# Swapping side chains in a minibinder for ribosome-binding factor A

The starting design was a 66-residue minibinder with two helices, directed at ribosome-binding factor A from Pseudomonadota. All structures and outcomes described here were computed, and none was measured.

Target sequence: MPREFSRALRVGEQIHRELAVLIRTELKDPGVGMITLGDVEVSRDLAYARVYFTVLGDDAARTASESALRRASGFLRRELGRRMRLRIVPELRFVYDDSQAHGDRLDALIAKALRQDRERHSED

Starting design: SEEAEELRIFLKILERRIRRAERELFRLEEDGDDGGNEEEEEKVKKKLKIYKRAYKILKKMYEELQ

Computed backbone of the complex, before any changes:
Amino acid sequence: MPREFSRALRVGEQIHRELAVLIRTELKDPGVGMITLGDVEVSRDLAYARVYFTVLGDDAARTASESALRRASGFLRRELGRRMRLRIVPELRFVYDDSQAHGDRLDALIAKALRQDRERHSED
Amino acid sequence: SEEAEELRIFLKILERRIRRAERELFRLEEDGDDGGNEEEEEKVKKKLKIYKRAYKILKKMYEELQ
């Protein structure tokens, strides 16, 4: 239903805005580090939200941030419910965004795959 | 195999790119009072077509390694 899809999109956009503020201002765990939130994907039934993130630093910083965010997920979910006035608040699932590390290689592979597909249809 | 695992990772990233493009297109179509966004809609549609075609190709490659 377009209605449910639209609501999930709006909820996702609002979660992104509110969560960025909450993490910066309310989360005291030193392990959280310097994170940047990526996109938020909310399921159509609003049961869960995948929250992508990156963090400045090495693998240790990544691990610390993941752990800190997981420990805080219940607190953050409750605070989102209060700020957004939602009857049903999605469960937060934080996912490290490693697509930057793979992006150039994926782009090259996409280009190669499309070139080879075009050659199949070429009369040269 | 290592090739299959790398392809699995790439397919997941590409799936996410497709979902992001679909959300972007939906938002552009819903913001119809911005009648000047048809050029941007076409750019997103073209990107989505490219990603979906690439996904089909890479998915077939992955399945052949299984």

The binder's first helix lay along the target's helical stretch around His102 and Leu106, presented arginines to the target's strand residues Asp39 and Glu41, and reached the target's Phe5 and Leu9. The second helix covered target residues from Leu109 to Asp117. Each variant was made from the incumbent, the best design so far, and compared with it. Swapped residues always belong to the binder.

## Variant 1

Phe26, which rested against the target's Phe5, Ser6 and Leu9, was swapped to Val. Predicted affinity hardly moved, and the starting design stayed. Valine reached only Phe5, suggesting that broad coverage of this patch was dispensable.

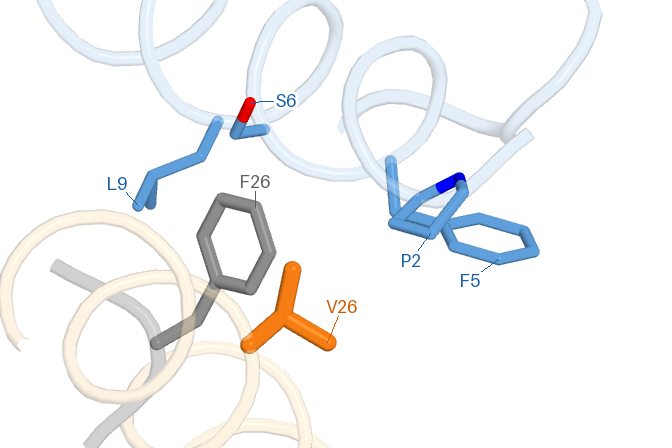
Phe26 to Val near the target's Phe5, Ser6 and Leu9, with the old side chain gray, the new one orange and target residues blue. The close-ups each come from a single predicted structure, whose polar contacts are dashed; the description keeps to bonds found in a majority of the models.

## Variant 2

This variant combined Glu6 to Asp, Phe10 to Trp, Arg53 to Leu and Ala54 to Pro. On the target, Glu6 had paired with Arg105, Phe10 had covered His102, Arg105, Leu106 and Leu109, Arg53 had met Leu114 and Asp117, and Ala54 had touched Ile110.

Predicted affinity was far lower, and the variant was dropped. The binder could not be placed reliably. Proline may have disrupted the second helix, but the swaps could not be judged separately.

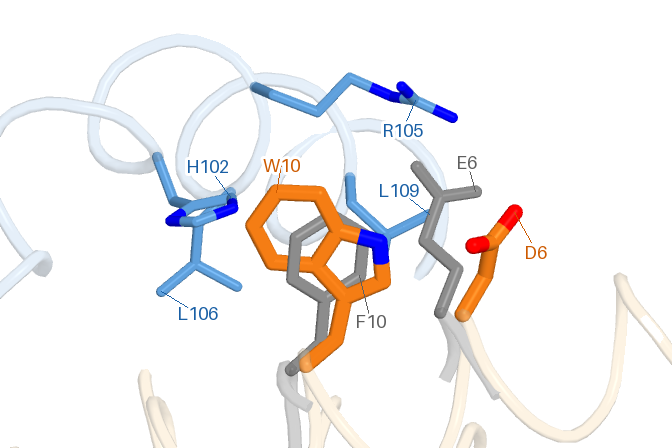
Phe10 to Trp and Glu6 to Asp by the target's His102, Arg105, Leu106 and Leu109.

## Variant 3

Ile13 to His replaced a hydrophobic side chain lying against the target's Ser99, His102 and Leu106. Predicted affinity came out much higher, making this the incumbent.

His13 hydrogen-bonded to the target's Asp98 while staying against Ser99 and His102. The binder's Arg17 also gained a hydrogen bond to the backbone of target Gly103 and contact with Leu106. A ring able to both pack and hydrogen-bond probably suited this polar spot better than isoleucine.

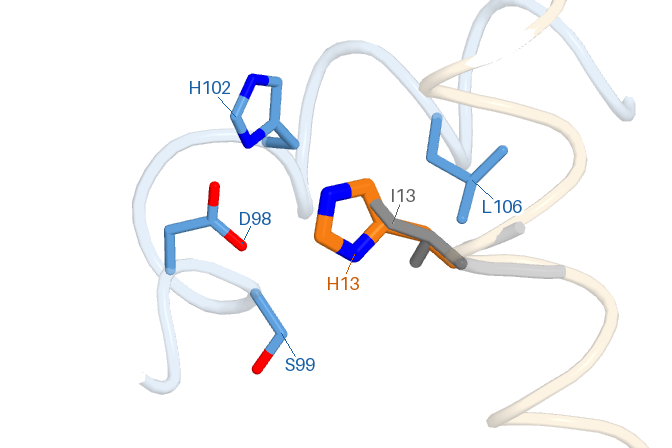
Ile13 to His among the target's Asp98, Ser99, His102 and Leu106.

## Variant 4

Leu58, in contact with the target's Leu109 and Ala113, became Phe. The result was far lower predicted affinity, so leucine stayed. The ring touched the same residues, but the binder's His13 lost its hydrogen bond to target Asp98. The extra bulk may have shifted the binder's seating.

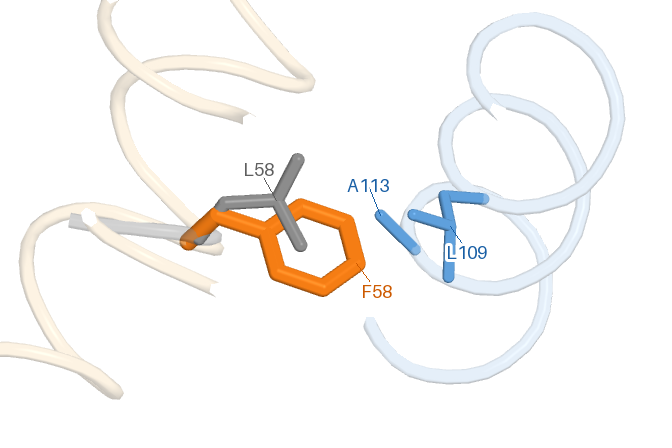
Leu58 to Phe beside the target's Leu109 and Ala113.

## Variant 5

Phe10 to Leu, Leu14 to Ser, Arg19 to Met and Leu58 to Ile came together. Phe10 had covered the target's His102 to Leu109 stretch, Leu14 its Ile110, and Leu58 its Leu109 and Ala113. Arg19 had bonded to target Glu41 and Tyr52, close to the like-charged Arg50.

The set was discarded with much lower predicted affinity. No dependable binding arrangement emerged, possibly because hydrophobic surface and a salt bridge were removed at once.

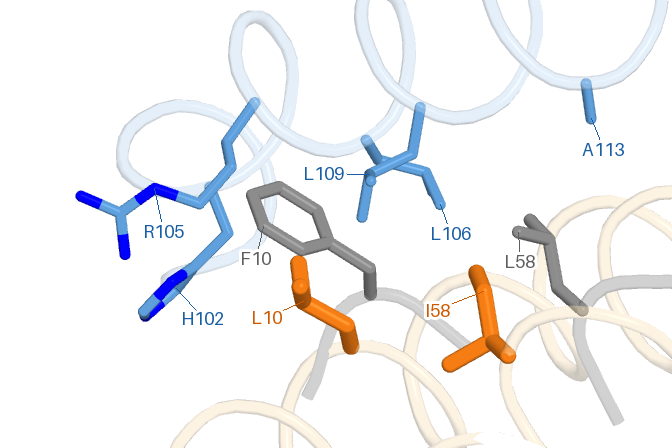
Phe10 to Leu and Leu58 to Ile near the target's His102, Arg105, Leu106, Leu109 and Ala113.

## Variant 6

Phe26 to Tyr added a hydroxyl to the ring facing the target's Phe5, Ser6 and Leu9. Predicted affinity was about the same, and the incumbent held. Tyrosine kept those contacts, and its hydroxyl apparently added little.

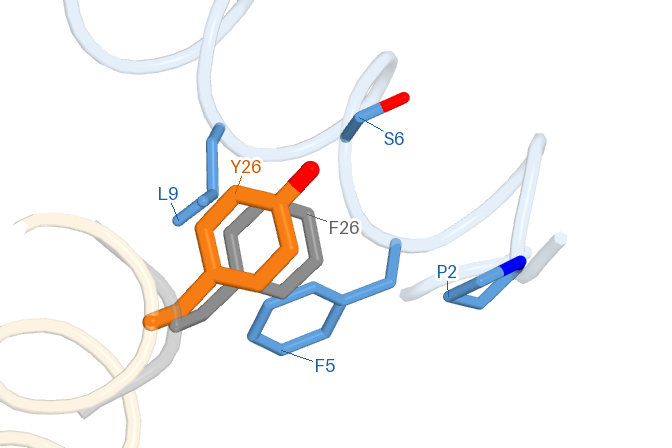
Phe26 to Tyr next to the target's Phe5, Ser6 and Leu9.

## Variant 7

Leu14, which leaned on the target's Ile110, was swapped to Ile. This lowered predicted affinity and was not kept. Ile14 touched target Leu106 as well as Ile110, but the binder's Arg17 lost its backbone hydrogen bond to target Gly103. Branching nearer the backbone may have disturbed the local fit.

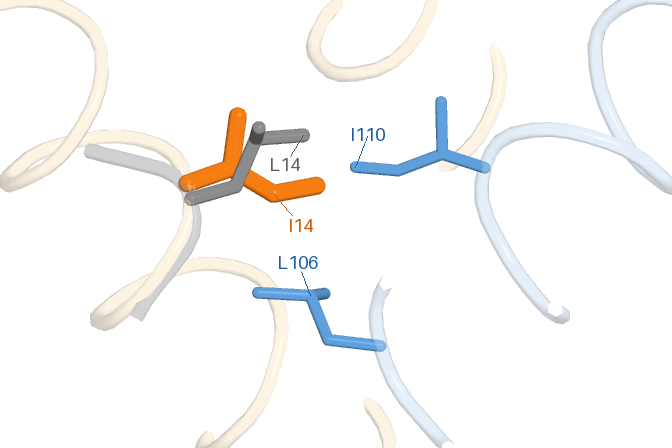
Leu14 to Ile by the target's Leu106 and Ile110.

## Variant 8

The swaps were Glu6 to Arg, Phe26 to Leu, Arg27 to Glu and Ile57 to Val. Glu6 and Arg27 had formed salt bridges with the target's Arg105 and Glu13, respectively. Phe26 had covered the target's Phe5 patch, and Ile57 its Ala113, Leu114 and Asp117.

Predicted affinity fell far lower, leaving the incumbent in place. Both salt bridges vanished, Leu26 only grazed target Phe5, and Val57 lost target Leu114. The charge reversals were plausible causes, though neither was tested alone.

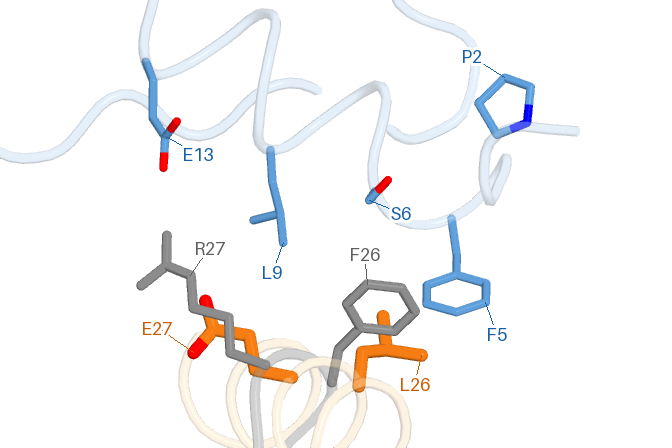
Phe26 to Leu and Arg27 to Glu near the target's Phe5, Ser6, Leu9 and Glu13.

## Variant 9

Ile57 to Met changed the residue nestled against the target's Ala113, Leu114 and Asp117. With much lower predicted affinity, it was set aside. Methionine retained only Ala113, and the binder's Arg53 and Ala54 also lost target Leu114. A flexible, unbranched chain seemed to fill this site poorly.

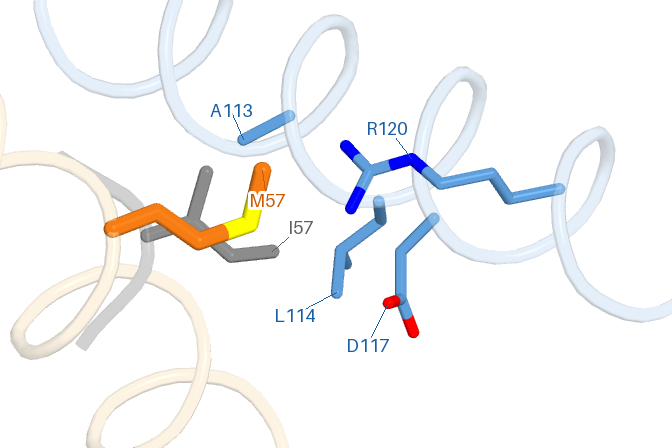
Ile57 to Met beside the target's Ala113, Leu114, Asp117 and Arg120.

## Variant 10

Arg23 had touched the target's Leu9 and formed salt bridges with its Asp39 and Glu41. Swapping it to Leu made predicted affinity far lower, so arginine remained. Leu23 lay against target Phe5 and Leu9, but that hydrophobic contact apparently could not replace charge pairing with the acidic strand.

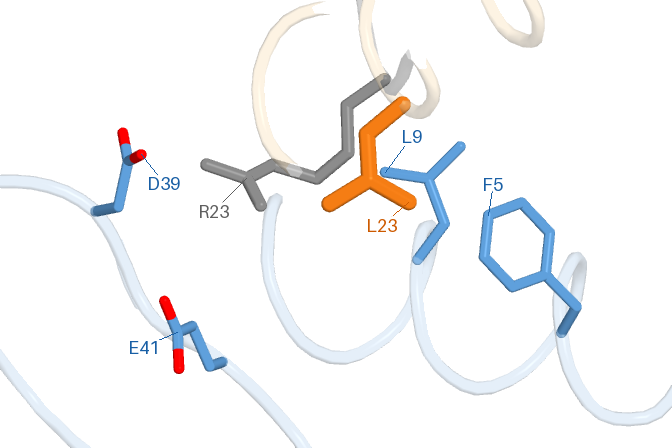
Arg23 to Leu among the target's Phe5, Leu9, Asp39 and Glu41.

## Variant 11

This variant joined Phe10 to Leu, Phe26 to Tyr, Val44 to Thr and Ile57 to Leu. Phe10 had covered the target's His102, Arg105, Leu106 and Leu109, Phe26 its Phe5 patch, and Ile57 its Ala113, Leu114 and Asp117. Val44 had no lasting target contact.

Predicted affinity was higher, and all four swaps entered the incumbent. Leu10 gave up target Leu109, Tyr26 and Leu57 preserved their predecessors' contacts, and Thr44 stayed off the interface. The binder's Ile9 and Leu14 picked up target His102 and Leu106, respectively. The first helix may have settled more snugly, but no single swap could be credited.

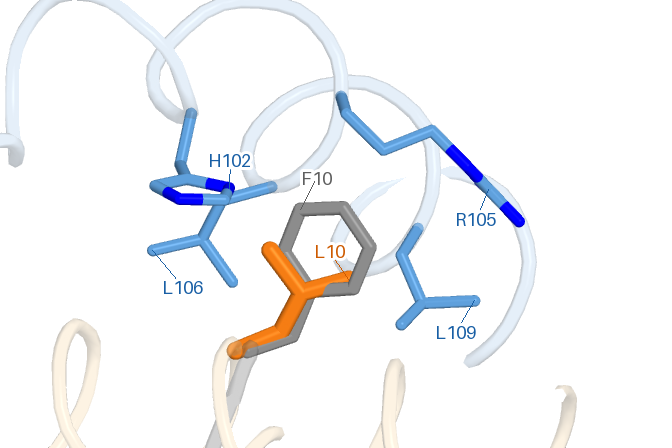
Phe10 to Leu by the target's His102, Arg105, Leu106 and Leu109.

## Variant 12

Leu7 to Ile, Glu22 to Asp, Tyr26 to Gln and Arg53 to Gly were applied together. Leu7 had brushed the target's Leu109 and Glu22 its Phe5, while Tyr26 had covered the Phe5 patch and Arg53 had engaged target Leu114 and Asp117.

Much lower predicted affinity ruled the set out. Gln26 just skimmed target Leu9, and the other new residues held no persistent contact. Gly53 removed a salt bridge and may have loosened its helix, though its share of the loss was unknown.

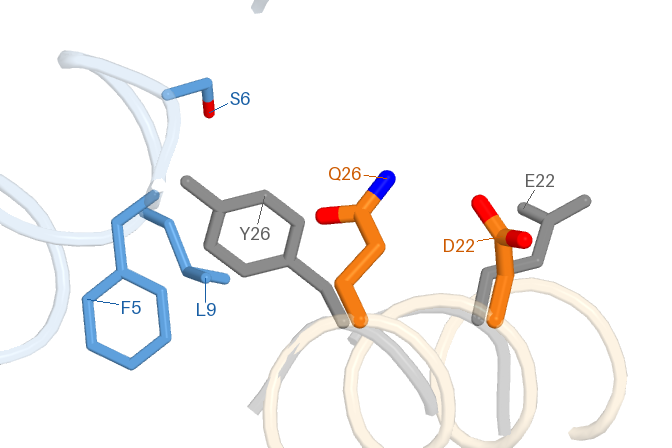
Tyr26 to Gln and Glu22 to Asp near the target's Phe5, Ser6 and Leu9.

## Variant 13

Arg20, salt-bridged to the target's Asp39, became Lys. Predicted affinity was essentially unchanged, and arginine was retained. Lysine made no stable contact, perhaps at little cost because the binder's Arg16 and Arg23 also served Asp39.

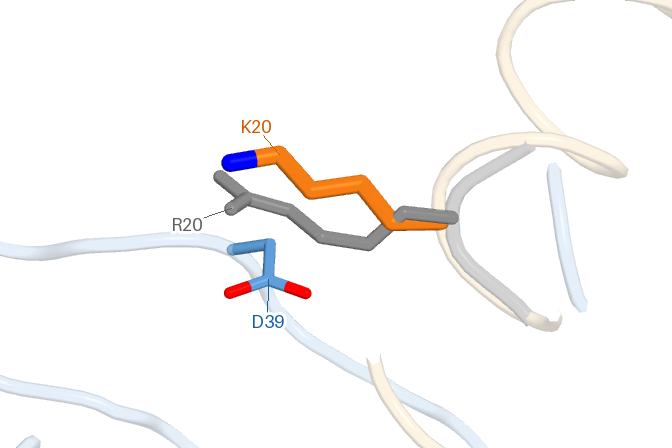
Arg20 to Lys beside the target's Asp39.

## Variant 14

Arg27 to Phe replaced a residue that touched the target's Leu9 and paired with its Glu13. The incumbent stayed, as predicted affinity was similar. The ring lay against both residues, and the binder's Tyr26 gained a hydrogen bond to target Arg10, which together may have offset the lost salt bridge.

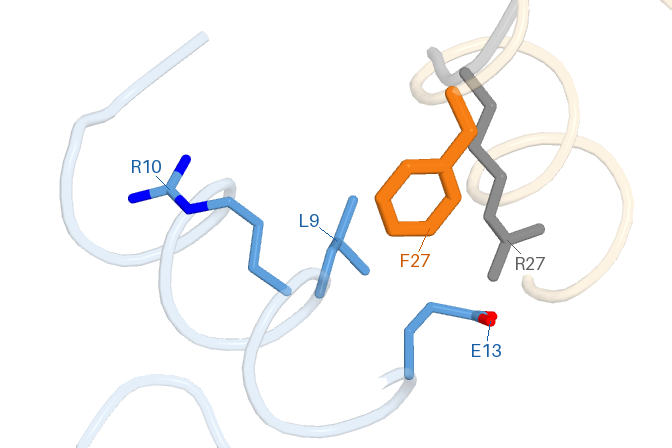
Arg27 to Phe by the target's Leu9, Arg10 and Glu13.

## Variant 15

Leu58 to Phe was tried in the newer incumbent, where leucine still met the target's Leu109 and Ala113. Predicted affinity was again far lower, and the swap was rejected. Phe58 added target Ile110, but the binder's Ile9 and Leu10 lost target His102. As in variant 4, bulk here seemed to unsettle the first helix.

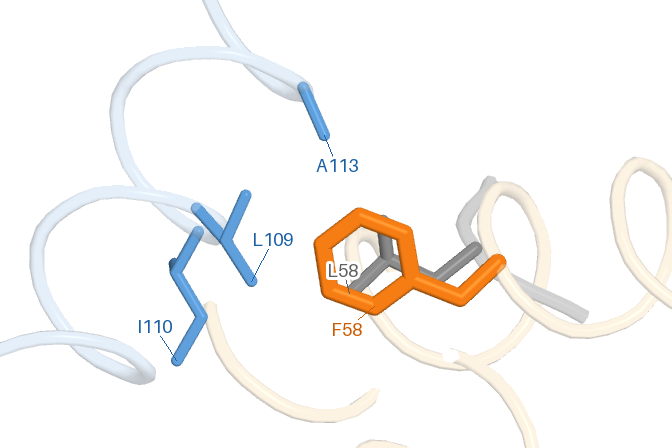
Leu58 to Phe against the target's Leu109, Ile110 and Ala113.

## Variant 16

Arg16, which bridged the target's Asp39 and Asp97 and lay against its Tyr52, was swapped to Ser. Predicted affinity ended up much lower, so Arg16 stayed. The binder's placement became uncertain, suggesting that this long, charged side chain had been an anchor.

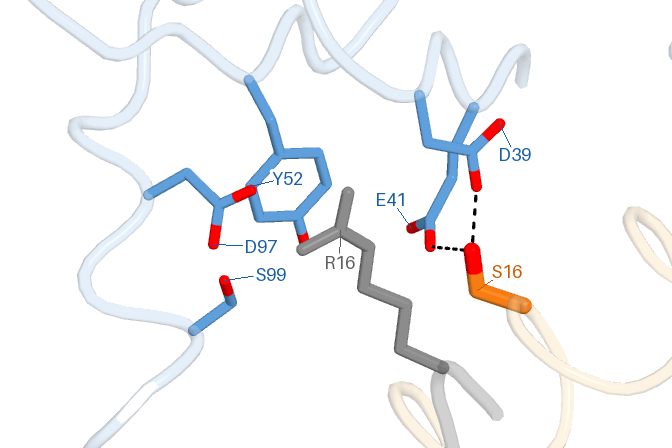
Arg16 to Ser near the target's Asp39, Glu41, Tyr52, Asp97 and Ser99.

## Variant 17

Arg16 to Tyr came with Tyr26 to Leu, Ile50 to Val and Arg53 to Thr. On the target, Arg16 had engaged Asp39, Asp97 and Tyr52, Tyr26 the Phe5 patch, and Arg53 Leu114 and Asp117, while Ile50 had grazed Ile110 and Leu114.

The combination had far lower predicted affinity and was not adopted. Tyr16 hydrogen-bonded to target Asp39 and touched Glu41 and Tyr52, Leu26 met target Met1 and Phe5, and Val50 remained marginal. Losing the salt bridges at binder positions 16 and 53 probably contributed.

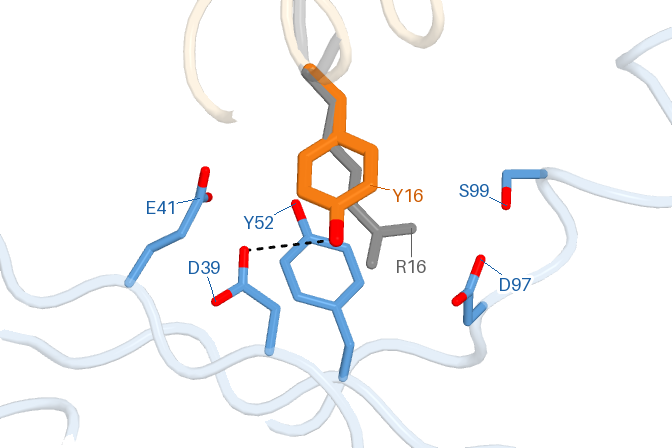
Arg16 to Tyr among the target's Asp39, Glu41, Tyr52, Asp97 and Ser99.

## The best design and what the target wants

Variant 11 was the best overall, carrying Phe10 to Leu, Ile13 to His, Phe26 to Tyr, Val44 to Thr and Ile57 to Leu. Its interface was confidently modelled, and its predicted affinity was far higher than the starting design's.

Final design: SEEAEELRILLKHLERRIRRAERELYRLEEDGDDGGNEEEEEKTKKKLKIYKRAYKLLKKMYEELQ

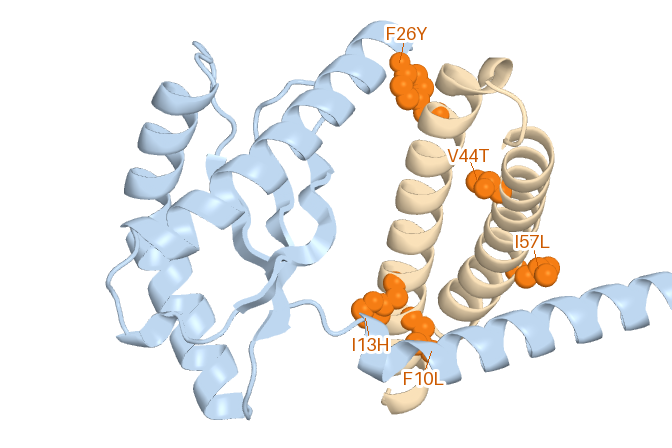
The final complex, with the target pale blue, the binder pale orange and side chains that differ from the start as orange spheres.

The predictions favored histidine at binder position 13, within hydrogen-bonding reach of target Asp98, and arginines at 16 and 23 facing the acidic patch of target Asp39, Glu41 and Asp97. Along the target's helical face, they favored leucine at binder positions 14 and 58, with leucines at 10 and 57 supported only as part of a combination. The salt bridges from binder Glu6, Arg19 and Arg53 appeared worth keeping, although none was tested alone.

Binder positions 20, 26 and 27 tolerated the single swaps tried. The predictions argued against Ile14, Met57 and Phe58, and above all against removing positive charge from positions 16 and 23.